User: A lone tyrosine sits amid the largely hydrophobic helical surface of this target, a CARD domain-containing protein from Mytilus.

The target is: MVIGIPGDILVLIPTDEILDNISPQIGKMVFQLGTDLGLSITDLEHIDKCNCDLTTQSKEVLFRWRRDRLVRPTIHVLEQALVNSRKGSRCLEEVVKNVALKTLRAVETITDKIRDIYSDKIIQDIQISQILDHMMTHLVISADDRRDIEHYPRQDDQNKALLDIVI

The starting minibinder is: SEPEEIVELMEENAKLQANFVGTDDDYDLIDETADKIDEIKEYLDEHEDELESNEEVIKQTAKMFVELNRLLKKGAKILRKKLAN

Here is the predicted structure of the unmutated complex.
């Protein structure tokens, strides 16, 4: 059984990616959803007349709702509106989980890129004892951290241990 | 240069994490991270000609990047915790 959207996520404002990914799944309920989200009938009539397909209409409804901020436009508000418009919350649960995991993987990929840049420079150019002294003087690493690094017999292994602590 | 490339990657990381800000504590961390990024950018710009030649500038840059990275690790841990619930 799928556990619902975590409470810590429900208080977030949905990203462009979340709204773009949920938009094609709204379908015929788009105008009931717009009403439940607080858009005026004038806005909804304009969206209907200016957009020829349900996905584009849904995107316009969701982006206007988030932009207008009549209330704080949280994922919880969107979930409740989807339930009230009879679409149900499962599609939103899947979209939010997938986008959040994608974001976490992107964050970790960037961290790996930074480690690679530092590893090339540190392995080639830097005498590690001078950096460890500086970092201990400025309280960036502890004496235990330094001992763990210096325990490795090879300079390359010490450099990697330093990177693992600081990156 | 490599220091400028690193700060740009760290800024991209911070922007991705900011998409998951939902509490006052999360906002404080995001603001502190943004302030640190600005501080580093100003330092790199001020010492542009020394970034690869002046030993004290190199050490200070490394220190500032470690400090920024600890903020980014804290944010990533918060994101993981939100996803685990």
């Amino acid at each position: 059984m799928v556990i619902g959207i975590p409470g810590d996520i429900l208080v977030l404002i949905p990203t462009d990616e979340i709204l773009d990914n949920i938009s094609p799944q709204i379908g015929k309920m788009v105008f009931q959803l717009g009403t439940d989200l607080g858009l005026s009938i004038t806005d909804l009539e304009h969206i209907d007349k200016c957009n020829c397909d349900l996905t584009t209409q849904s995107k316009e409804v969701l982006f206007r709702w988030r932009r207008d901020r009549l209330v704080r436009p949280t994922i919880h508000v969107l979930e409740q509106a989807l339930v009230n418009s009879r679409k149900g919350s499962r599609c939103l649960e899947e979209v939010v989980k997938n986008v959040a995991l994608k974001t976490l993987r992107a964050v970790e990929t960037i961290t790996d890129k930074i480690r690679d840049i530092y590893s090339d420079k540190i392995i080639q150019d830097i005498q590690i004892s001078q950096i460890l002294d500086h970092m201990m003087t400025h309280l960036v690493i502890s004496a235990d951290d330094r001992r763990d690094i210096e325990h490795y017999p090879r300079q390359d292994d010490q450099n990697k241990a330093l990177l693992d602590i600081v990156i | 240069s490599e220091p400028e490339e690193i700060v740009e990657l760290m800024e991209e990381n911070a922007k991705l994490q900011a998409n998951f800000v939902g509490t006052d504590d999360d906002y404080d961390l995001i603001d502190e991270t943004a302030d640190k990024i600005d501080e580093i950018k100003e330092y790199l710009d001020e010492h542009e000609d020394e970034l690869e030649s002046n030993e004290e500038v190199i050490k200070q840059t490394a220190k500032m990047f470690v400090e920024l990275n600890r903020l980014l690790k804290k944010g990533a841990k918060i994101l993981r915790k939100k996803l685990a619930n």

How do they meet?

Model: The binder's first and third helices cover a strip including target Ala100, Ile110, Ile114 and Tyr118. All structures and binding outcomes here are computed, and none is measured.

User: Is the variant with binder substitutions E12I and L83Y predicted to bind more strongly or more weakly than the start?

Model: Far more weakly. Glu12 originally touches target Ile110, while Leu83, ending helix 3, meets Ala100, Leu101 and Leu104. The variant has no reliable pose, so contacts cannot explain the loss.

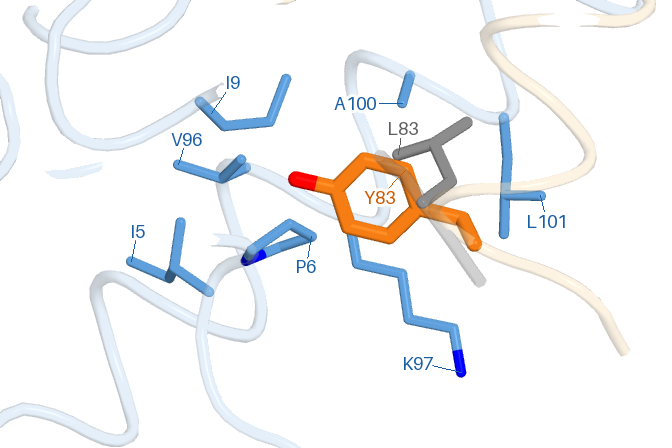
L83Y near target Ile9 and Ala100, with the old side chain gray, the new orange and target residues blue. These views use one predicted model apiece and draw its polar contacts as dashes; the text goes by what most predictions agree on, which may be fewer bonds.

User: True or false: K82R with L83W should outperform the start.

Model: False, it is predicted to underperform. Arg82 gains a salt bridge to target Asp8 but loses Ile9. Trp83 leaves Leu101 and Leu104 for Pro6, Ile9, Val96 and Lys97, perhaps fitting less well.

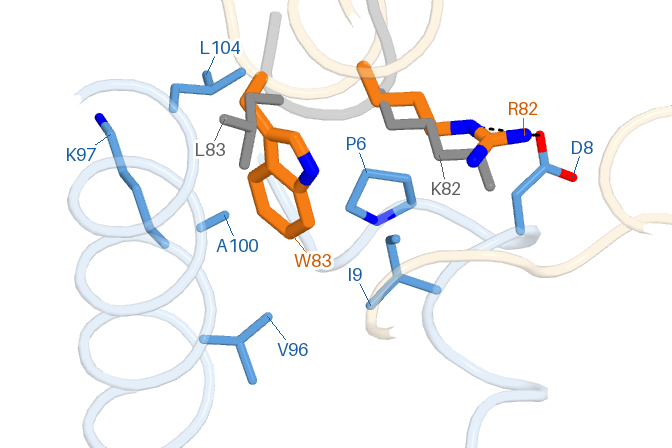
K82R and L83W near target Asp8, Ile9 and Val96.

User: Do V66I and R70A make the modelled association less stable?

Model: No, it becomes more stable, and this variant becomes the current lead. The pose shifts, moving helix 3 position 66 from target Val140 and Val166 to Ile123 and Ile167. Ala70 trades arginine's backbone hydrogen bond to Val140 for packing against Met135, Val140 and Val166. A small nonpolar group may suit that greasy patch.

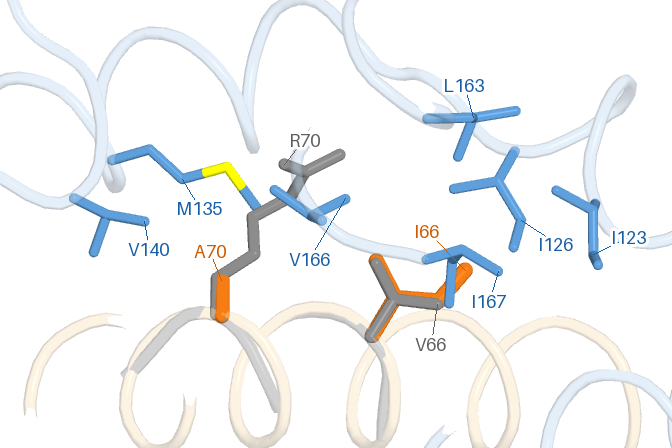
V66I and R70A near target Met135, Val140 and Ile167, with the old binder overlaid on the new pose.

User: Claim: F65Q with L83F improves predicted binding over the current lead. Agree?

Model: Disagree; it comes out worse. Phe65 rests against target Ile114 and Tyr118, whereas glutamine offers only a hydrogen bond to Tyr118, probably a poor exchange. Phe83 adds Pro6, Val96 and Lys97 to leucine's Ile9 and Ala100.

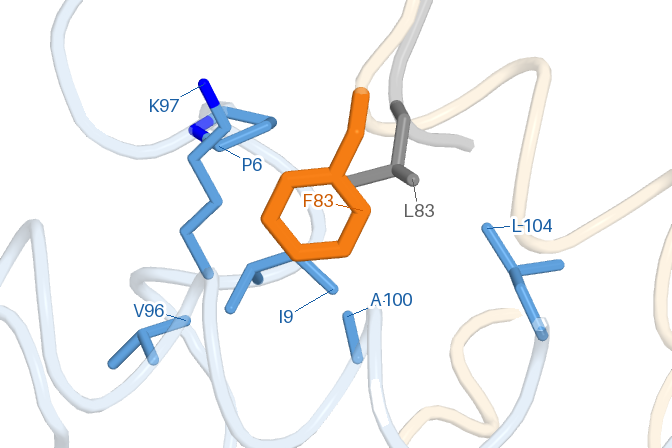
L83F near target Pro6, Val96 and Ala100.

User: Do P3L and D24E give a stronger or weaker predicted binder?

Model: Neither; it is equivalent. Leu3, early in helix 1, reaches target Ile117, which proline only grazes. Position 24, in helix 2, has no lasting contact either way.

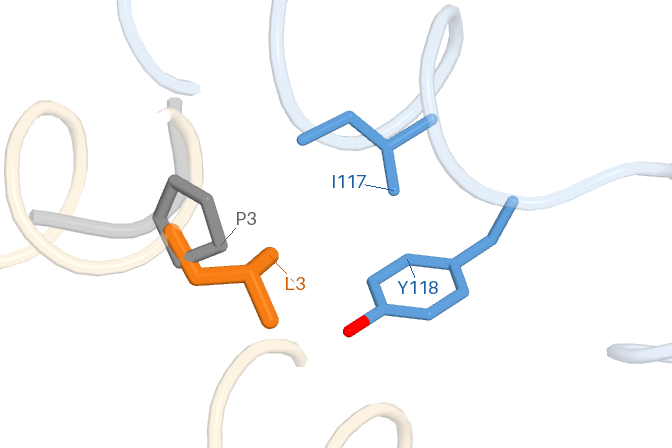
P3L beside target Ile117 and Tyr118.

User: True or false: E12D with I66V should beat the current lead.

Model: False, the predictions tie. Position 12 loses a faint contact with target Lys102, and Val66 meets Ile122 instead of Ile123 and Ile167. Valine's adequacy hints that R70A drove the earlier gain, though it is not tested alone.

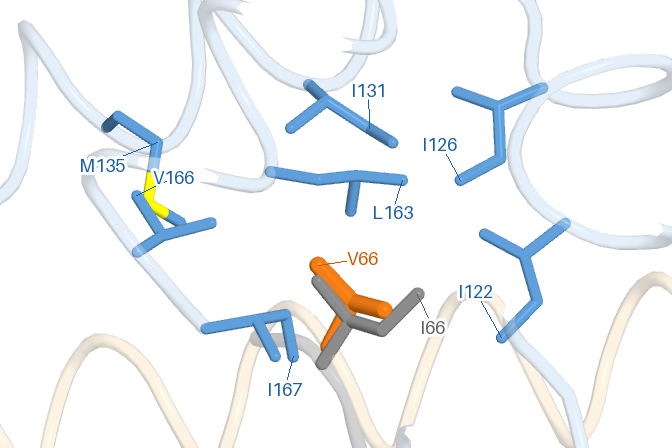
I66V near target Ile122 and Ile167.

User: Do L9V and L83W destabilize the predicted complex?

Model: Yes, it becomes less stable. The shorter Val9 in helix 1 keeps target Ile110 but loses Lys113. Trp83 spreads onto Ile5, Pro6, Val96 and Lys97, so wider contact again brings no net benefit.

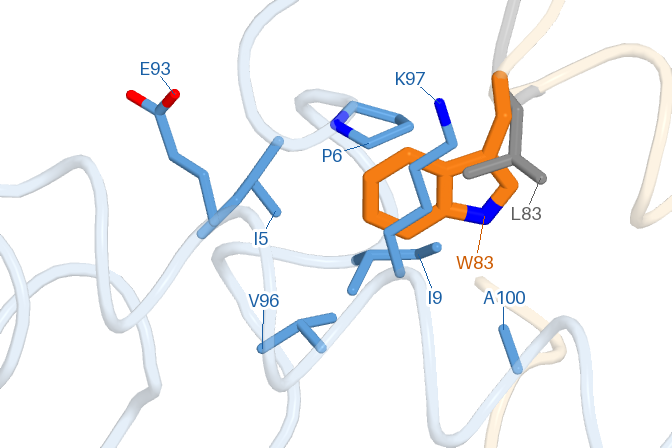
L83W near target Ile5, Pro6 and Val96.

User: Claim: Q17L with L83F makes a better predicted binder. Agree?

Model: Disagree; it is about equal. Leu17 keeps target Thr103 and adds Val107, while Phe83 adds Pro6 and Lys97. Phenylalanine seems tolerable here, casting suspicion on F65Q earlier, unless Leu17 offsets a cost.

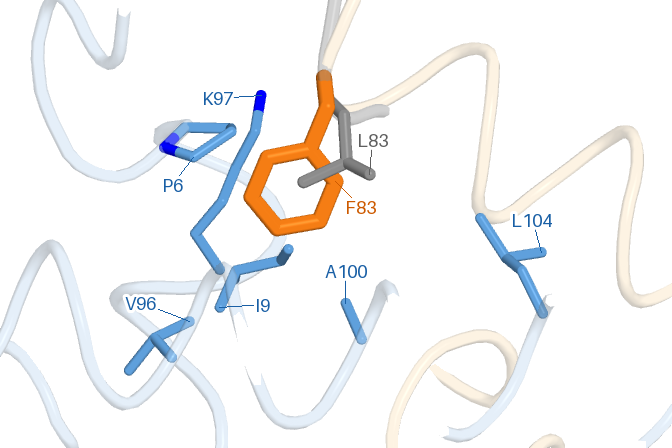
L83F near target Pro6, Ile9 and Lys97.

User: Is predicted binding stronger or weaker with E67D and N85F?

Model: Weaker. Asp67 loses glutamate's contact with target Ile131. At the binder's tail, Phe85 swaps a hydrogen bond to Asp8 for packing on Pro6, Ile9, Val96 and Lys97. The pose shifts, possibly to accommodate the ring.

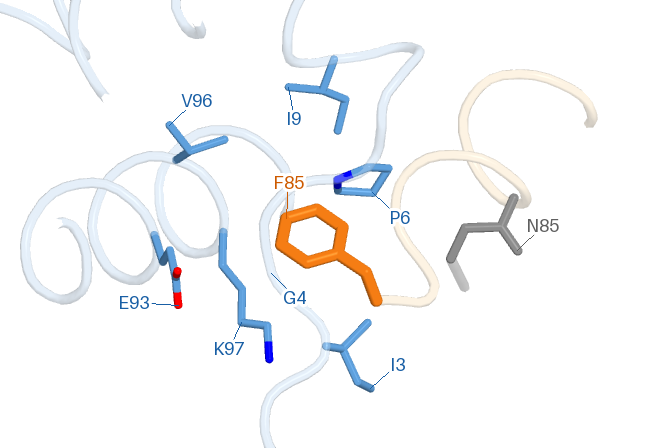
N85F near target Pro6 and Val96, with the old binder overlaid on the new pose.

User: True or false: K63I with I66V should outperform the current lead.

Model: False, it is predicted to fall far behind. Lys63 lies along target Ile126 and Ile131; in a shifted pose, Ile63 meets His134 and Val66 meets Met135 and Val166. Since I66V was tolerated earlier, losing lysine's long, flexible chain is the likelier cause.

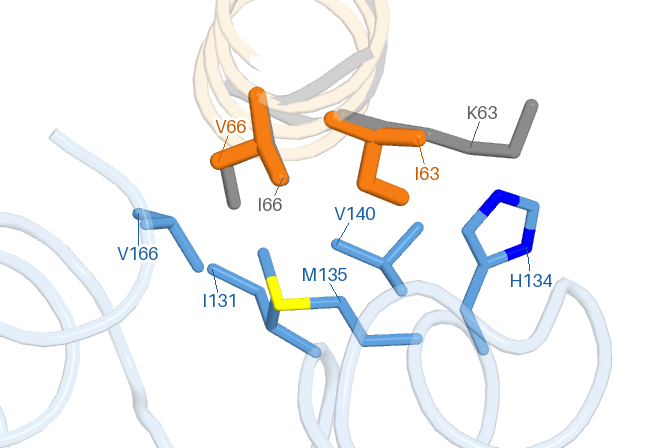
K63I and I66V near target His134 and Met135, with the old binder overlaid on the new pose.

User: Do K59A and K82Y make the modelled association less stable?

Model: Yes, much less. The pose shifts, and position 59 leaves target Asp125 for His134. Tyr82 abandons Asp8, reaching Pro6, Val96, Lys97 and the Glu93 backbone. Each change removes a positive charge beside an aspartate, which may be costly.

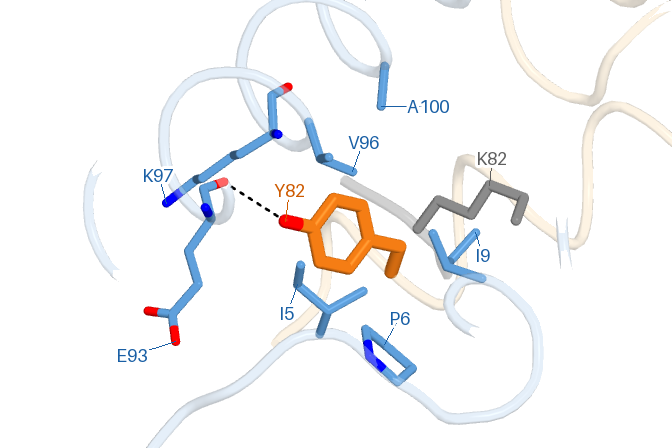
K82Y near target Pro6, Glu93 and Val96, with the old binder overlaid on the new pose.

User: Claim: N69Y with A76P improves predicted binding. Agree?

Model: Disagree; it is far worse. Asn69 hydrogen-bonds to target Thr111 and the Val166 backbone; tyrosine merely packs there. Position 76 hardly reaches the target either way, but proline lacks a backbone hydrogen-bond donor and could distort helix 3.

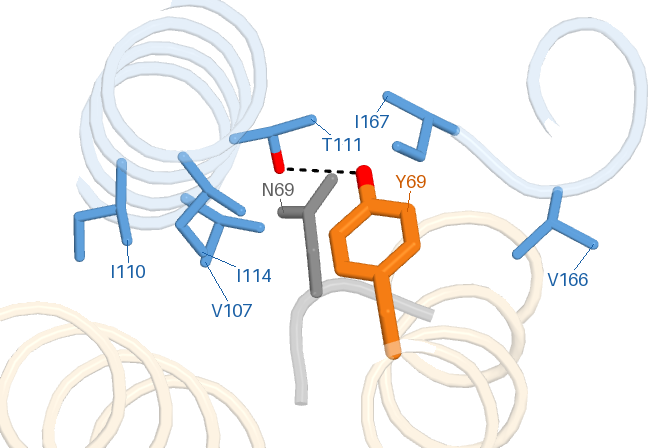
N69Y near target Thr111, Val166 and Ile167.

User: Do M10I and V21A give a stronger or weaker predicted binder?

Model: A stronger one, which becomes the current lead. Ile10 meets target Ile110 as methionine does, and loop position 21 still only brushes Leu12, so these contacts do not explain the gain. Elsewhere, binder Glu55 gains a salt bridge to target Lys121.

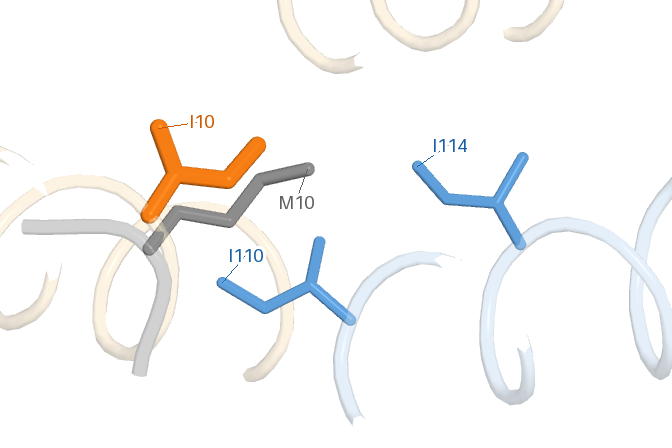
M10I beside target Ile110 and Ile114.

User: True or false: E2Q with F65L should beat the current lead.

Model: False, a tie is predicted. Gln2 still touches target Ile117, and Leu65 retains both Ile114 and Tyr118. Position 65 apparently needs hydrophobic bulk more than an aromatic ring.

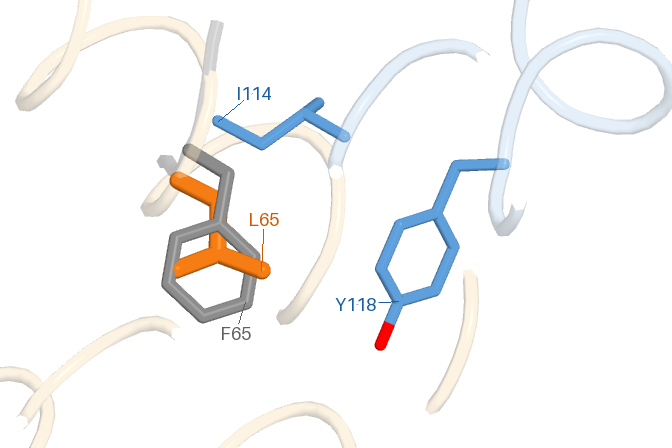
F65L beside target Ile114 and Tyr118.

User: Do L16Q and I66H destabilize the predicted complex?

Model: No, stability is about the same. Gln16 keeps target Thr103 but loses Lys102. His66 leaves Ile122 for Ile126 and Gln127 and hydrogen-bonds to Gln130, perhaps replacing lost packing with polar contact.

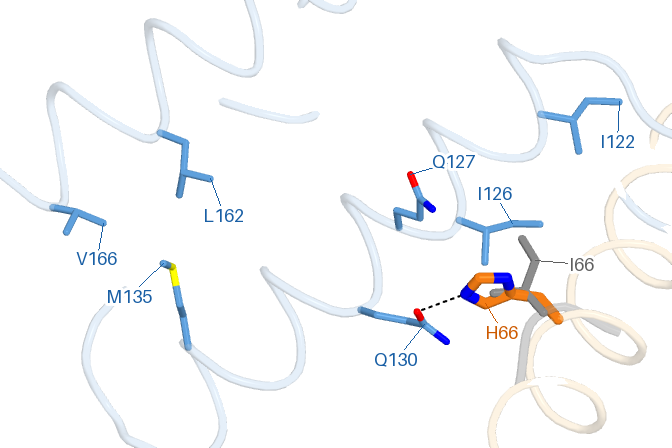
I66H near target Ile126, Gln127 and Gln130.

User: Claim: E55D with K82L makes a better predicted binder. Agree?

Model: Disagree; it is much worse. Asp55 keeps the salt bridge to target Lys121 but loses its packing there. Leu82 adds Ile9, yet puts an uncharged group against Asp8. The missing charge may matter, though either substitution could be responsible.

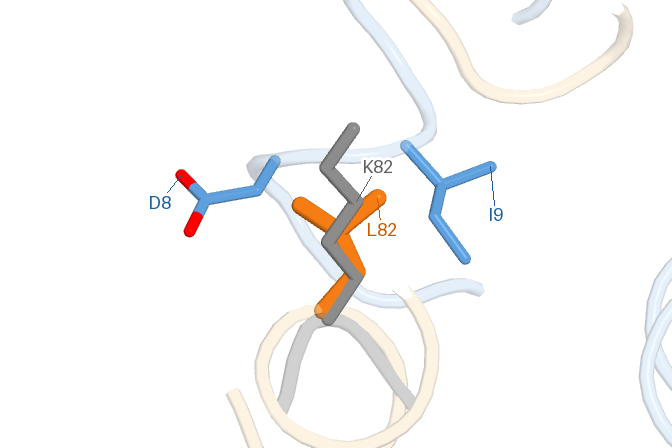
K82L beside target Asp8 and Ile9.

User: Is predicted binding stronger or weaker with A18E and F20L?

Model: Neither; it is equivalent. Position 18 still only skims target Thr15. Leu20, ending helix 1, keeps Ala100 and exchanges Ile9 and Val99 for Leu12, so a smaller hydrophobe seems sufficient.

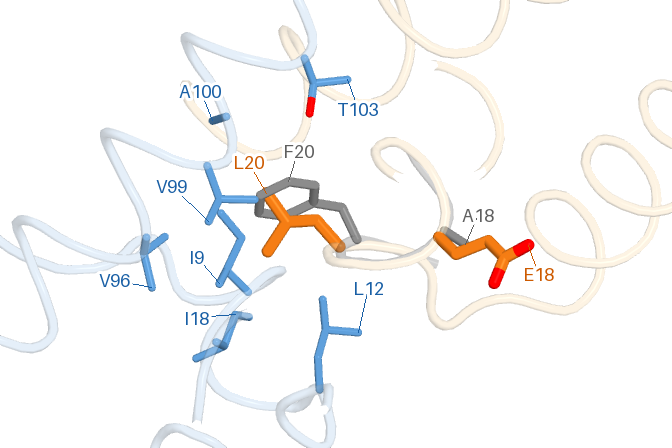
A18E and F20L near target Ile9, Leu12 and Ala100.

User: Which design is best overall?

Model: The one carrying M10I, V21A, V66I and R70A, predicted with a confident interface to bind far better than the start.

Its sequence is: SEPEEIVELIEENAKLQANFAGTDDDYDLIDETADKIDEIKEYLDEHEDELESNEEVIKQTAKMFIELNALLKKGAKILRKKLAN

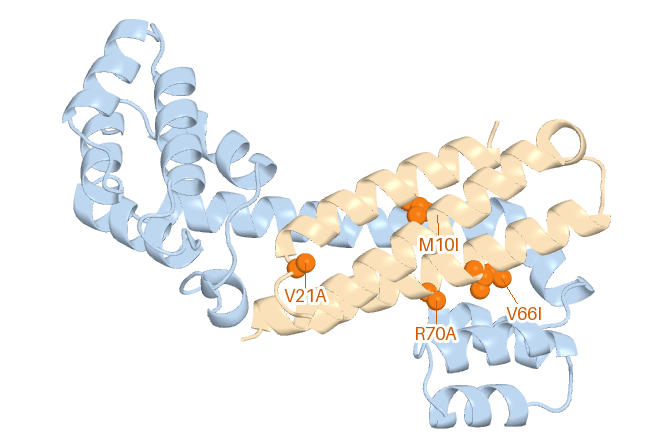
The final complex, with the target pale blue, the binder pale orange and changed side chains as orange spheres.

User: What does this target want from a binder?

Model: The predictions favor nonpolar side chains along two helices: binder Ile6, Leu9 and Ile10 against target Ile110, Ile114 and Ile117, phenylalanine or leucine at 65 against Tyr118, and Phe20, Leu79 and Leu83 around Ala100. They also favor a small Ala70 by Met135, while position 66 accepts isoleucine, valine or histidine.

Among polar binder residues, they support keeping Asn69 bonded to target Thr111, Glu55 by Lys121, and lysines at 59, 63 and 82. They discourage proline within helix 3, glutamine at 65, and aromatics at 82, 83 or 85, whose extra contacts never accompany a gain. Because substitutions come in pairs, each single-position preference remains an inference.